The target is the ribonuclease VapC from the Terrabacteria group, and the sequence used may be just one domain of it: MFLLDTNVISELFRPIPNPAVLAWYDQTPKRELFLSAITVAELDQGVALLPEGRRKEGLRAAVTTLVEMDFRDRVLSFDLEAAWQYGVLVEARSRQGLSVSVNDALIAAIALSRRCVVVTRNQKDFCGVAALQIFNPFEAAESGDADGSDD

The starting design is a helical minibinder of 63 residues: MLEEAMQRLRRMQAEGASFEEFQAYLKEAYANRELRDEIYNDSSGEASRLIRAIFKQPFDLMQ

Here is the predicted structure of the unmutated complex.
Amino acid sequence: MFLLDTNVISELFRPIPNPAVLAWYDQTPKRELFLSAITVAELDQGVALLPEGRRKEGLRAAVTTLVEMDFRDRVLSFDLEAAWQYGVLVEARSRQGLSVSVNDALIAAIALSRRCVVVTRNQKDFCGVAALQIFNPFEAAESGDADGSDD
Amino acid sequence: MLEEAMQRLRRMQAEGASFEEFQAYLKEAYANRELRDEIYNDSSGEASRLIRAIFKQPFDLMQ
Repeated sequence: MFLLDTNVISELFRPIPNPAVLAWYDQTPKRELFLSAITVAELDQGVALLPEGRRKEGLRAAVTTLVEMDFRDRVLSFDLEAAWQYGVLVEARSRQGLSVSVNDALIAAIALSRRCVVVTRNQKDFCGVAALQIFNPFEAAESGDADGSDD
Repeated sequence: MLEEAMQRLRRMQAEGASFEEFQAYLKEAYANRELRDEIYNDSSGEASRLIRAIFKQPFDLMQ
């Protein structure tokens, strides 16, 4: 199970997305891809803060369709099991002097409770938790075809 | 079922279908559990690319 953070979803819809991220996303069966309710809230907030108009309406429709159709039954909540992971995670990072975004801590807690791999560009935001598995699809370009062409 | 759905998505894209038309088709396709499961289990990357391109249209308006 791969739990995608907000920056991975946002990358897919940029004008020129990272090719390694696209390749990984497209070749990974959708059944293995999950969102957290935290990421859904972040996407919704981004739309809600836009000025009223066609852009806002279009993005609302796109986010709604993505979440309710493309990720149907694959949005994970912050539940009681995740809540028990939250304290352990915050303590571990605090001992290392690392700052903790509340949203990142909630996402990490969900991933620990559900044994997900966190998929993110920002490995640093999730480091310091030994049980947490992290995958950075942006670094797949370092192992991709581009390196072969430098020879 | 998956091949027919992908051919329909390709045709809609080539004909310049609106996002609303794509959204209506996806709703119909995902209501069919067998087709939805085939789309979710696809590892070729083609279904994902076609569907992702549809969702990208509204995001391009952010430019």

Every structure and binding effect described here comes from computation, and none has been measured.

The binder's second helix lies along the target helix carrying A61, A62, T65, M69 and D70, while its third reaches target K30 and R31. Its fourth helix runs from target D26 to a hydrophobic patch around F13, L59 and L66. Each step edits the current lead, which is at first the starting design, and edits carry forward only when they produce a new lead.

What happens with R36I and F59D, when binder R36 sits near the like-charged target R72 and F59 rests on target F13, L59 and A62? The variant underperforms badly in silico, and no reliable pose emerges. Burying a carboxylate among hydrophobic residues is a likely cost, though the two edits cannot be separated.

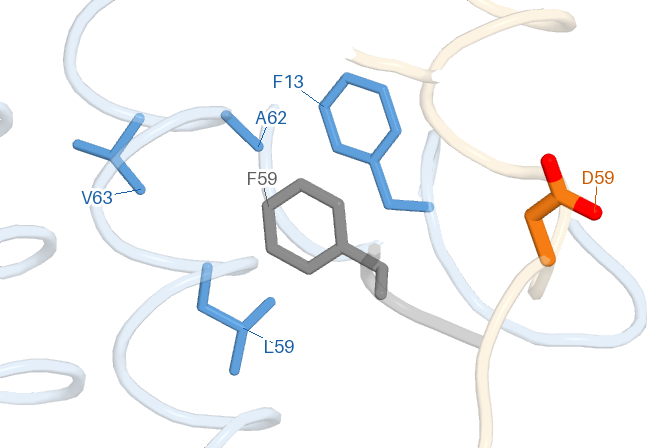
F59D overlaid on the earlier pose near target F13, L59 and A62, with the old side chain gray, the new one orange and target residues blue. Dashes in these pictures mark polar contacts in a single prediction; some don't hold up in repeat predictions, and the text doesn't count them.

Binder F19 leans on target A61 and A62, and M62 on target R55 and L59, so how do F19Q and M62F fare? The modelled interaction gets much weaker, and the binder's placement becomes uncertain. Glutamine may suit the small hydrophobic surface poorly, or a rigid ring may not fit where methionine could bend.

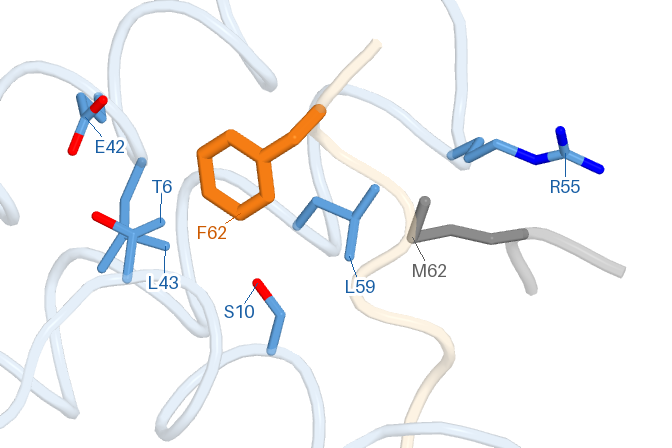
M62F overlaid on the earlier pose near target R55 and L59.

What about G45Y and S48I, where binder G45 only grazes target D26 and Q27, and S48 hydrogen-bonds to D26? This pair falls far behind in silico, with no dependable pose. Isoleucine cannot supply serine's hydrogen bond, and tyrosine may restrict a loop that relies on glycine's flexibility.

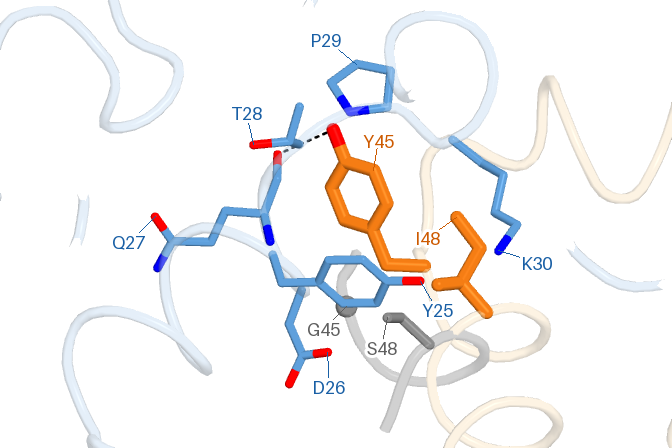
S48I and G45Y near target D26, Q27 and K30.

Binder Q23 hydrogen-bonds to target T65, as S48 does to target D26; what follows from Q23L and S48R? The modelled interaction weakens, and the pose is left in doubt. Leucine gives up a hydrogen bond, and arginine, although complementary to D26 in charge, may be too long for serine's place.

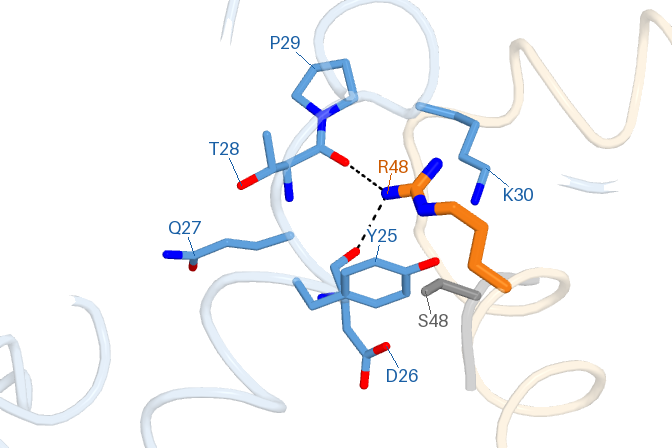
S48R near target D26 and K30.

How does the design take R52W and F59I, given that binder R52 forms a salt bridge with target D26 and lies against L12, L22 and Y25, while F59 covers target F13, L59 and A62? It underperforms by a wide margin in silico and has no trustworthy pose. Losing the salt bridge is one plausible cause, and fitting a branched isoleucine into the helix is another.

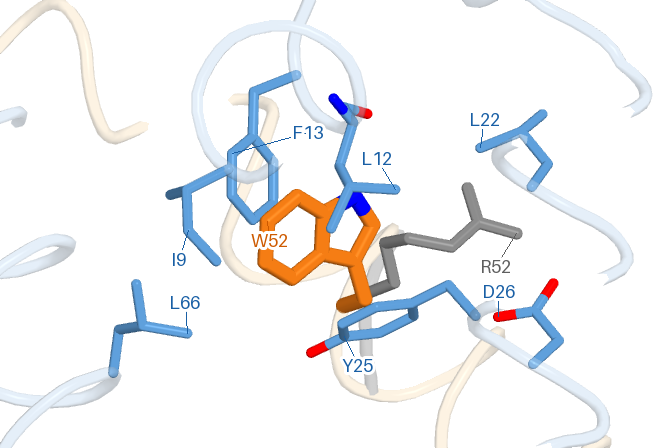
R52W overlaid on the earlier pose near target L22, Y25 and D26.

Binder L61 makes no consistent contact with the target, so what does L61F do? The modelled interaction is essentially unchanged, and the edit is not kept. The new ring meets target R55 and binder F55 picks up target A62, but binder R52 slips off target L12. These small shifts may cancel.

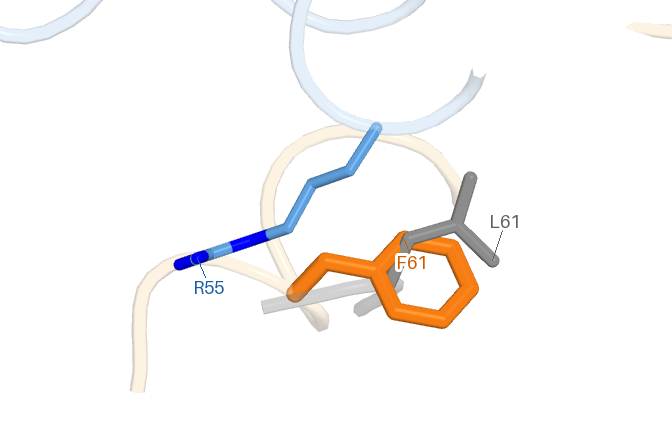
L61F beside target R55.

What comes of N41V and R52I, which replace the binder's hydrogen-bond partner for target R31 and its salt-bridge partner for target D26? A much weaker modelled interaction results, without a credible pose. Both edits put hydrocarbon opposite a charged group, which probably leaves those charges poorly satisfied.

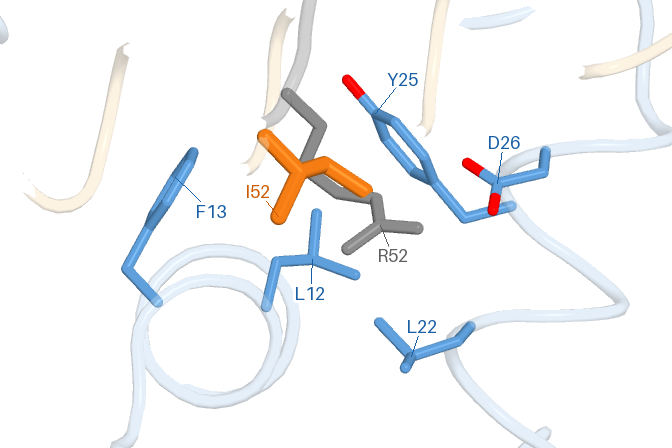
R52I overlaid on the earlier pose near target L22, Y25 and D26.

Binder L26 brushes target T65 and M69, and D42 brushes target P29; where do L26Y and D42N lead? The variant underperforms in silico, and its position on the target is unresolved. Such light contacts do not explain the loss, though tyrosine could crowd the interface.

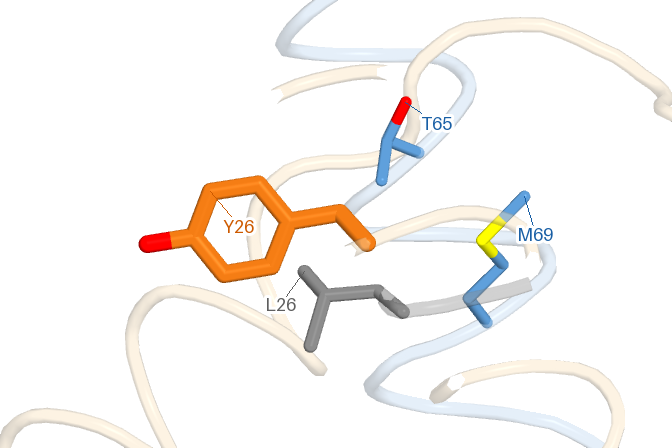
L26Y overlaid on the earlier pose near target T65 and M69.

With binder R36 near target R72, and P58 nestled against target G58 and A62, what is the effect of R36D and P58W? The modelled interaction gets weaker, and no convincing pose appears. Aspartate should complement R72, so suspicion falls on bulky tryptophan so close to the target helix, but neither edit is tested alone.

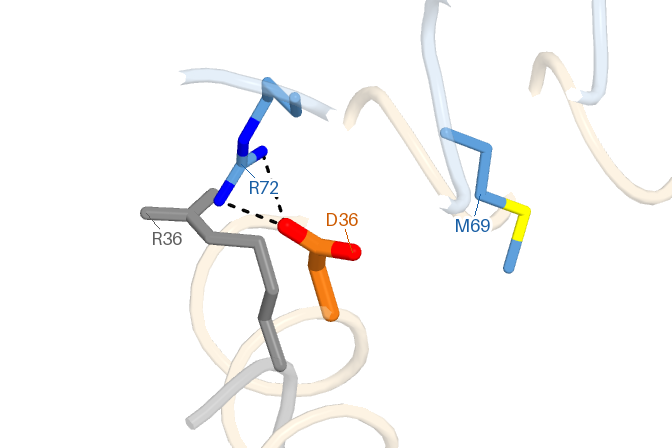
R36D near target M69 and R72.

How do N41K and Q63H compare, when binder N41 hydrogen-bonds to target R31 and Q63 touches target P15? They come out about level with the current lead in silico and are set aside. K41 only skims target P29 and R31, H63 has no lasting contact, and binder F55 gains target A62. Neither original contact seems essential.

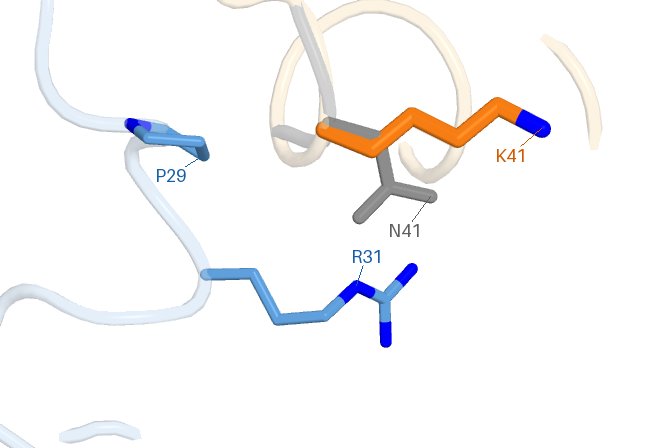
N41K near target P29 and R31.

Binder F19 covers target A61 and A62, and F55 spans target F13, T65, L66 and D70, so what happens with F19L and F55V? The design underperforms in silico, and its pose cannot be trusted. Both replacements stay hydrophobic but are smaller, probably leaving gaps that the rings filled.

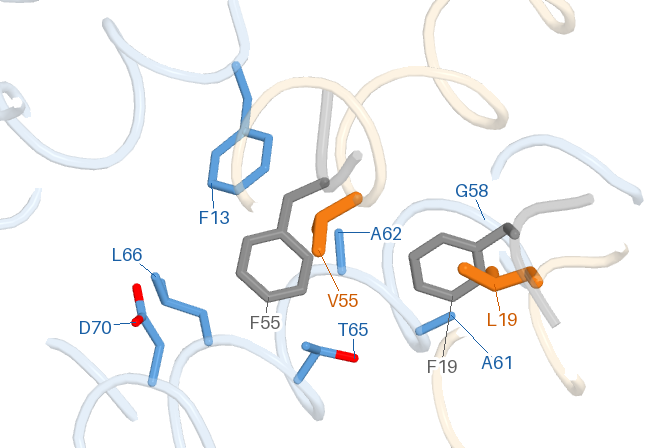
F55V and F19L near target F13, A61, A62, L66 and D70.

What do N41D and F55Y make of binder N41's hydrogen bond to target R31 and F55's seat among target F13, T65, L66 and D70? The modelled interaction gets stronger, and this variant becomes the current lead. D41 forms a salt bridge with R31. Y55 trades F13 for A62 and adds a hydrogen bond to D70.

Elsewhere, binder S48 gains a hydrogen bond to target K30, R52 shifts from target L12 toward D26, and K56 loses its bond to the target R14 backbone. Both edits preserve shape while improving polar pairing, so either or both could explain the gain.

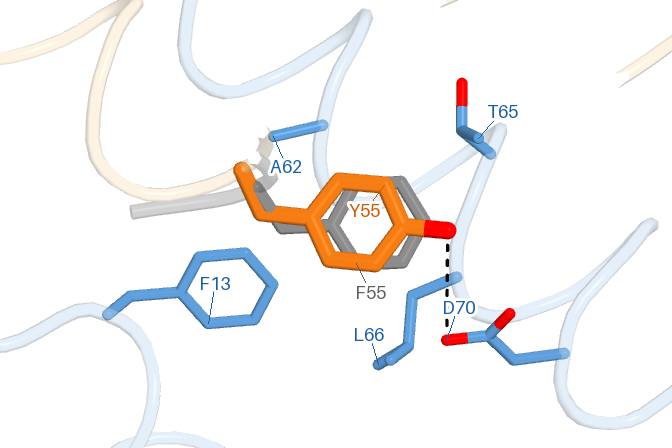
F55Y among target F13, A62, T65, L66 and D70.

Binder Y30 lies against target M69 and hydrogen-bonds to D70, while K56 now bonds to the target P15 backbone; how do Y30F and K56R perform? They underperform the current lead in silico. F30 keeps only M69, and binder R52 sits less snugly on target D26. R56 reaches target F13 and P17 and bonds to the backbones of R14 and P15. The lost contacts may outweigh these, or arginine may fit less well than its contacts suggest.

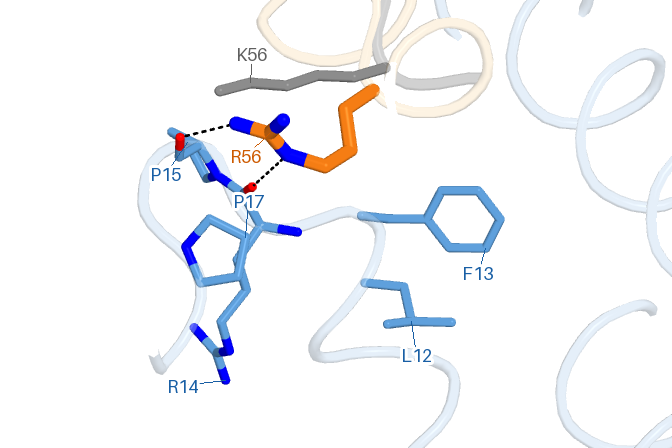
K56R near target F13, R14, P15 and P17.

What does K27R change, given that binder K27 rests on target M69? It outperforms in silico and takes over as the current lead. R27 still rests on M69. Binder R52 regains target L12 and M62 touches target L59, while R36 and R52 ease away from target R72 and D26, respectively. Arginine's broad tip may seat the helix better, but the contacts offer no clear explanation.

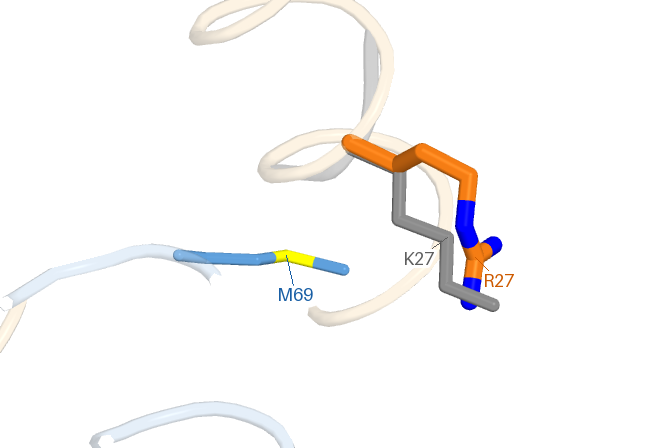
K27R beside target M69.

Binder P58 sits against target G58 and A62, and F59 against target F13, L59 and A62, so what results from P58M and F59A? The modelled interaction becomes much stronger, and both edits enter the current lead. M58 covers target A61 and A62, A59 retains target F13 and L59, and binder F19 extends to target R54, E57 and G58. Binder Y40 loses its backbone bonds to target K30 and R31, and S43 leaves target P29.

Replacing proline may steady the helix, while trimming its neighbor may let the binder settle differently. The credit belongs to the pair.

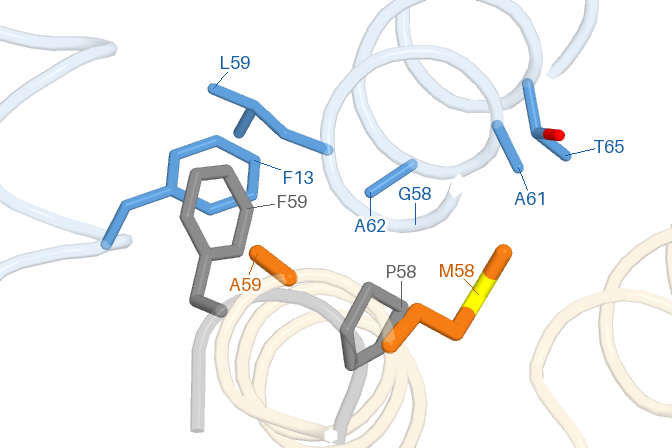
F59A and P58M near target F13, L59, A61 and A62.

What becomes of Y40F, when binder Y40 lies against target K30, R31 and D70 and hydrogen-bonds to the M69 backbone? This single edit underperforms in silico. F40 keeps K30 and D70 but loses R31 and the hydrogen bond, and binder R36 loses contact with target R72. The hydroxyl probably anchors the ring.

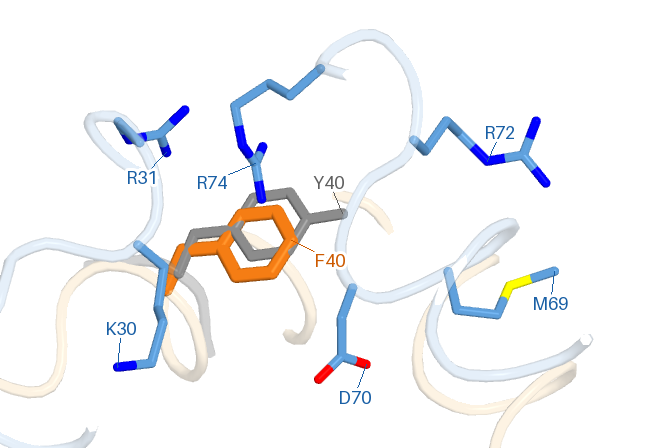
Y40F near target K30, R31, M69 and D70.

Binder E20 forms a salt bridge with target R54 near the like-charged E57, and M58 covers target A61 and A62; how do E20D and M58G turn out? The modelled interaction weakens sharply. D20 has no stable contact, and binder G58 hardly reaches the target. Binder F19 retreats from target R54, E57 and G58 toward A62, while Y40 recovers its backbone bonds. Shortening both side chains probably costs reach and packing, and glycine may also loosen the helix.

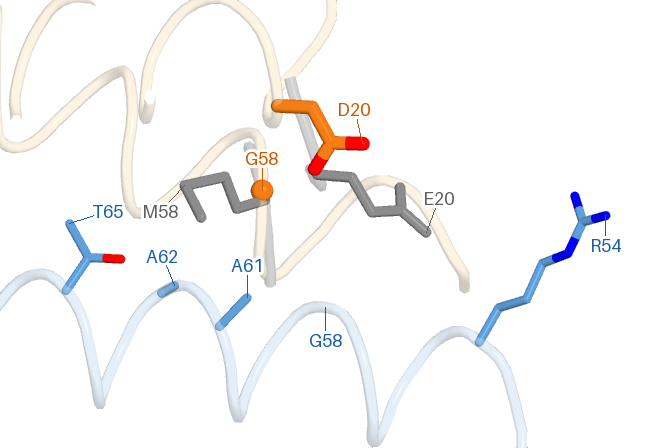
M58G and E20D near target R54, A61 and A62.

Binder D60 only skirts target F13 and R55, so what does D60N bring? The modelled interaction holds about steady, and the edit is dropped. N60 makes no persistent contact, suggesting that this charge matters little.

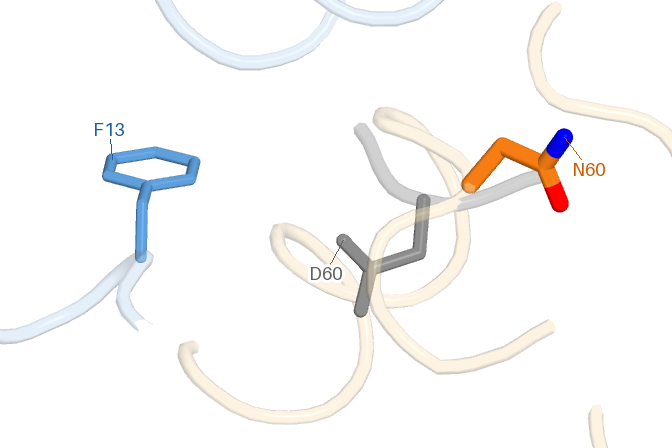
D60N near target F13.

How does Y30F fare alone, with binder Y30 touching target M69 and D70 and hydrogen-bonding to the latter? It roughly matches the current lead in silico and is not adopted. F30 touches both residues without the hydrogen bond, so the hydroxyl appears dispensable here. That points toward K56R in the earlier pairing, although the lead has changed since then.

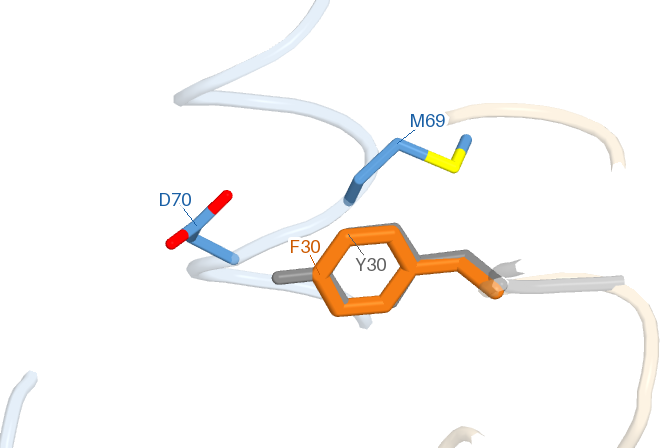
Y30F beside target M69 and D70.

The best design overall carries K27R, N41D, F55Y, P58M and F59A. It far outperforms the start in silico, with a confidently predicted interface in which binder R27 also forms a salt bridge with target E68.

Its sequence is: MLEEAMQRLRRMQAEGASFEEFQAYLREAYANRELRDEIYDDSSGEASRLIRAIYKQMADLMQ

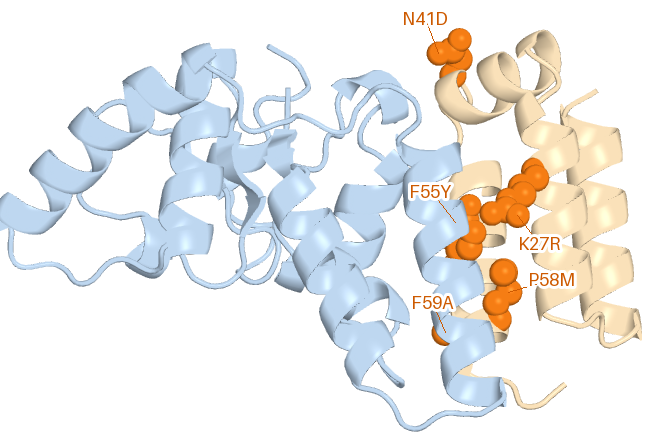
The final complex, with the target pale blue, the binder pale orange and side chains that differ from the start as orange spheres.

For this target, the predictions favor close hydrophobic cover from F13 to the helix bearing L59, A61, A62 and L66. The binder supplies it with aromatic rings at 19 and 55, and with methionine at 58 beside alanine at 59. Around that patch they favor matched polar partners: binder R52 and S48 for target D26, D41 for target R31, Y55 for target D70, R27 for target E68, and E20 for target R54. Apart from R27, these preferences rest on paired edits and modelled contacts.

Single edits show that binder position 40 prefers tyrosine to phenylalanine, whereas 30 accepts either, and 60 and 61 tolerate conservative changes. The predictions argue against burying a charge at 59, shrinking the rings at 19 and 55, putting glycine or tryptophan at 58, or facing target D26 with hydrophobic residues, though each of these was tried only alongside another edit.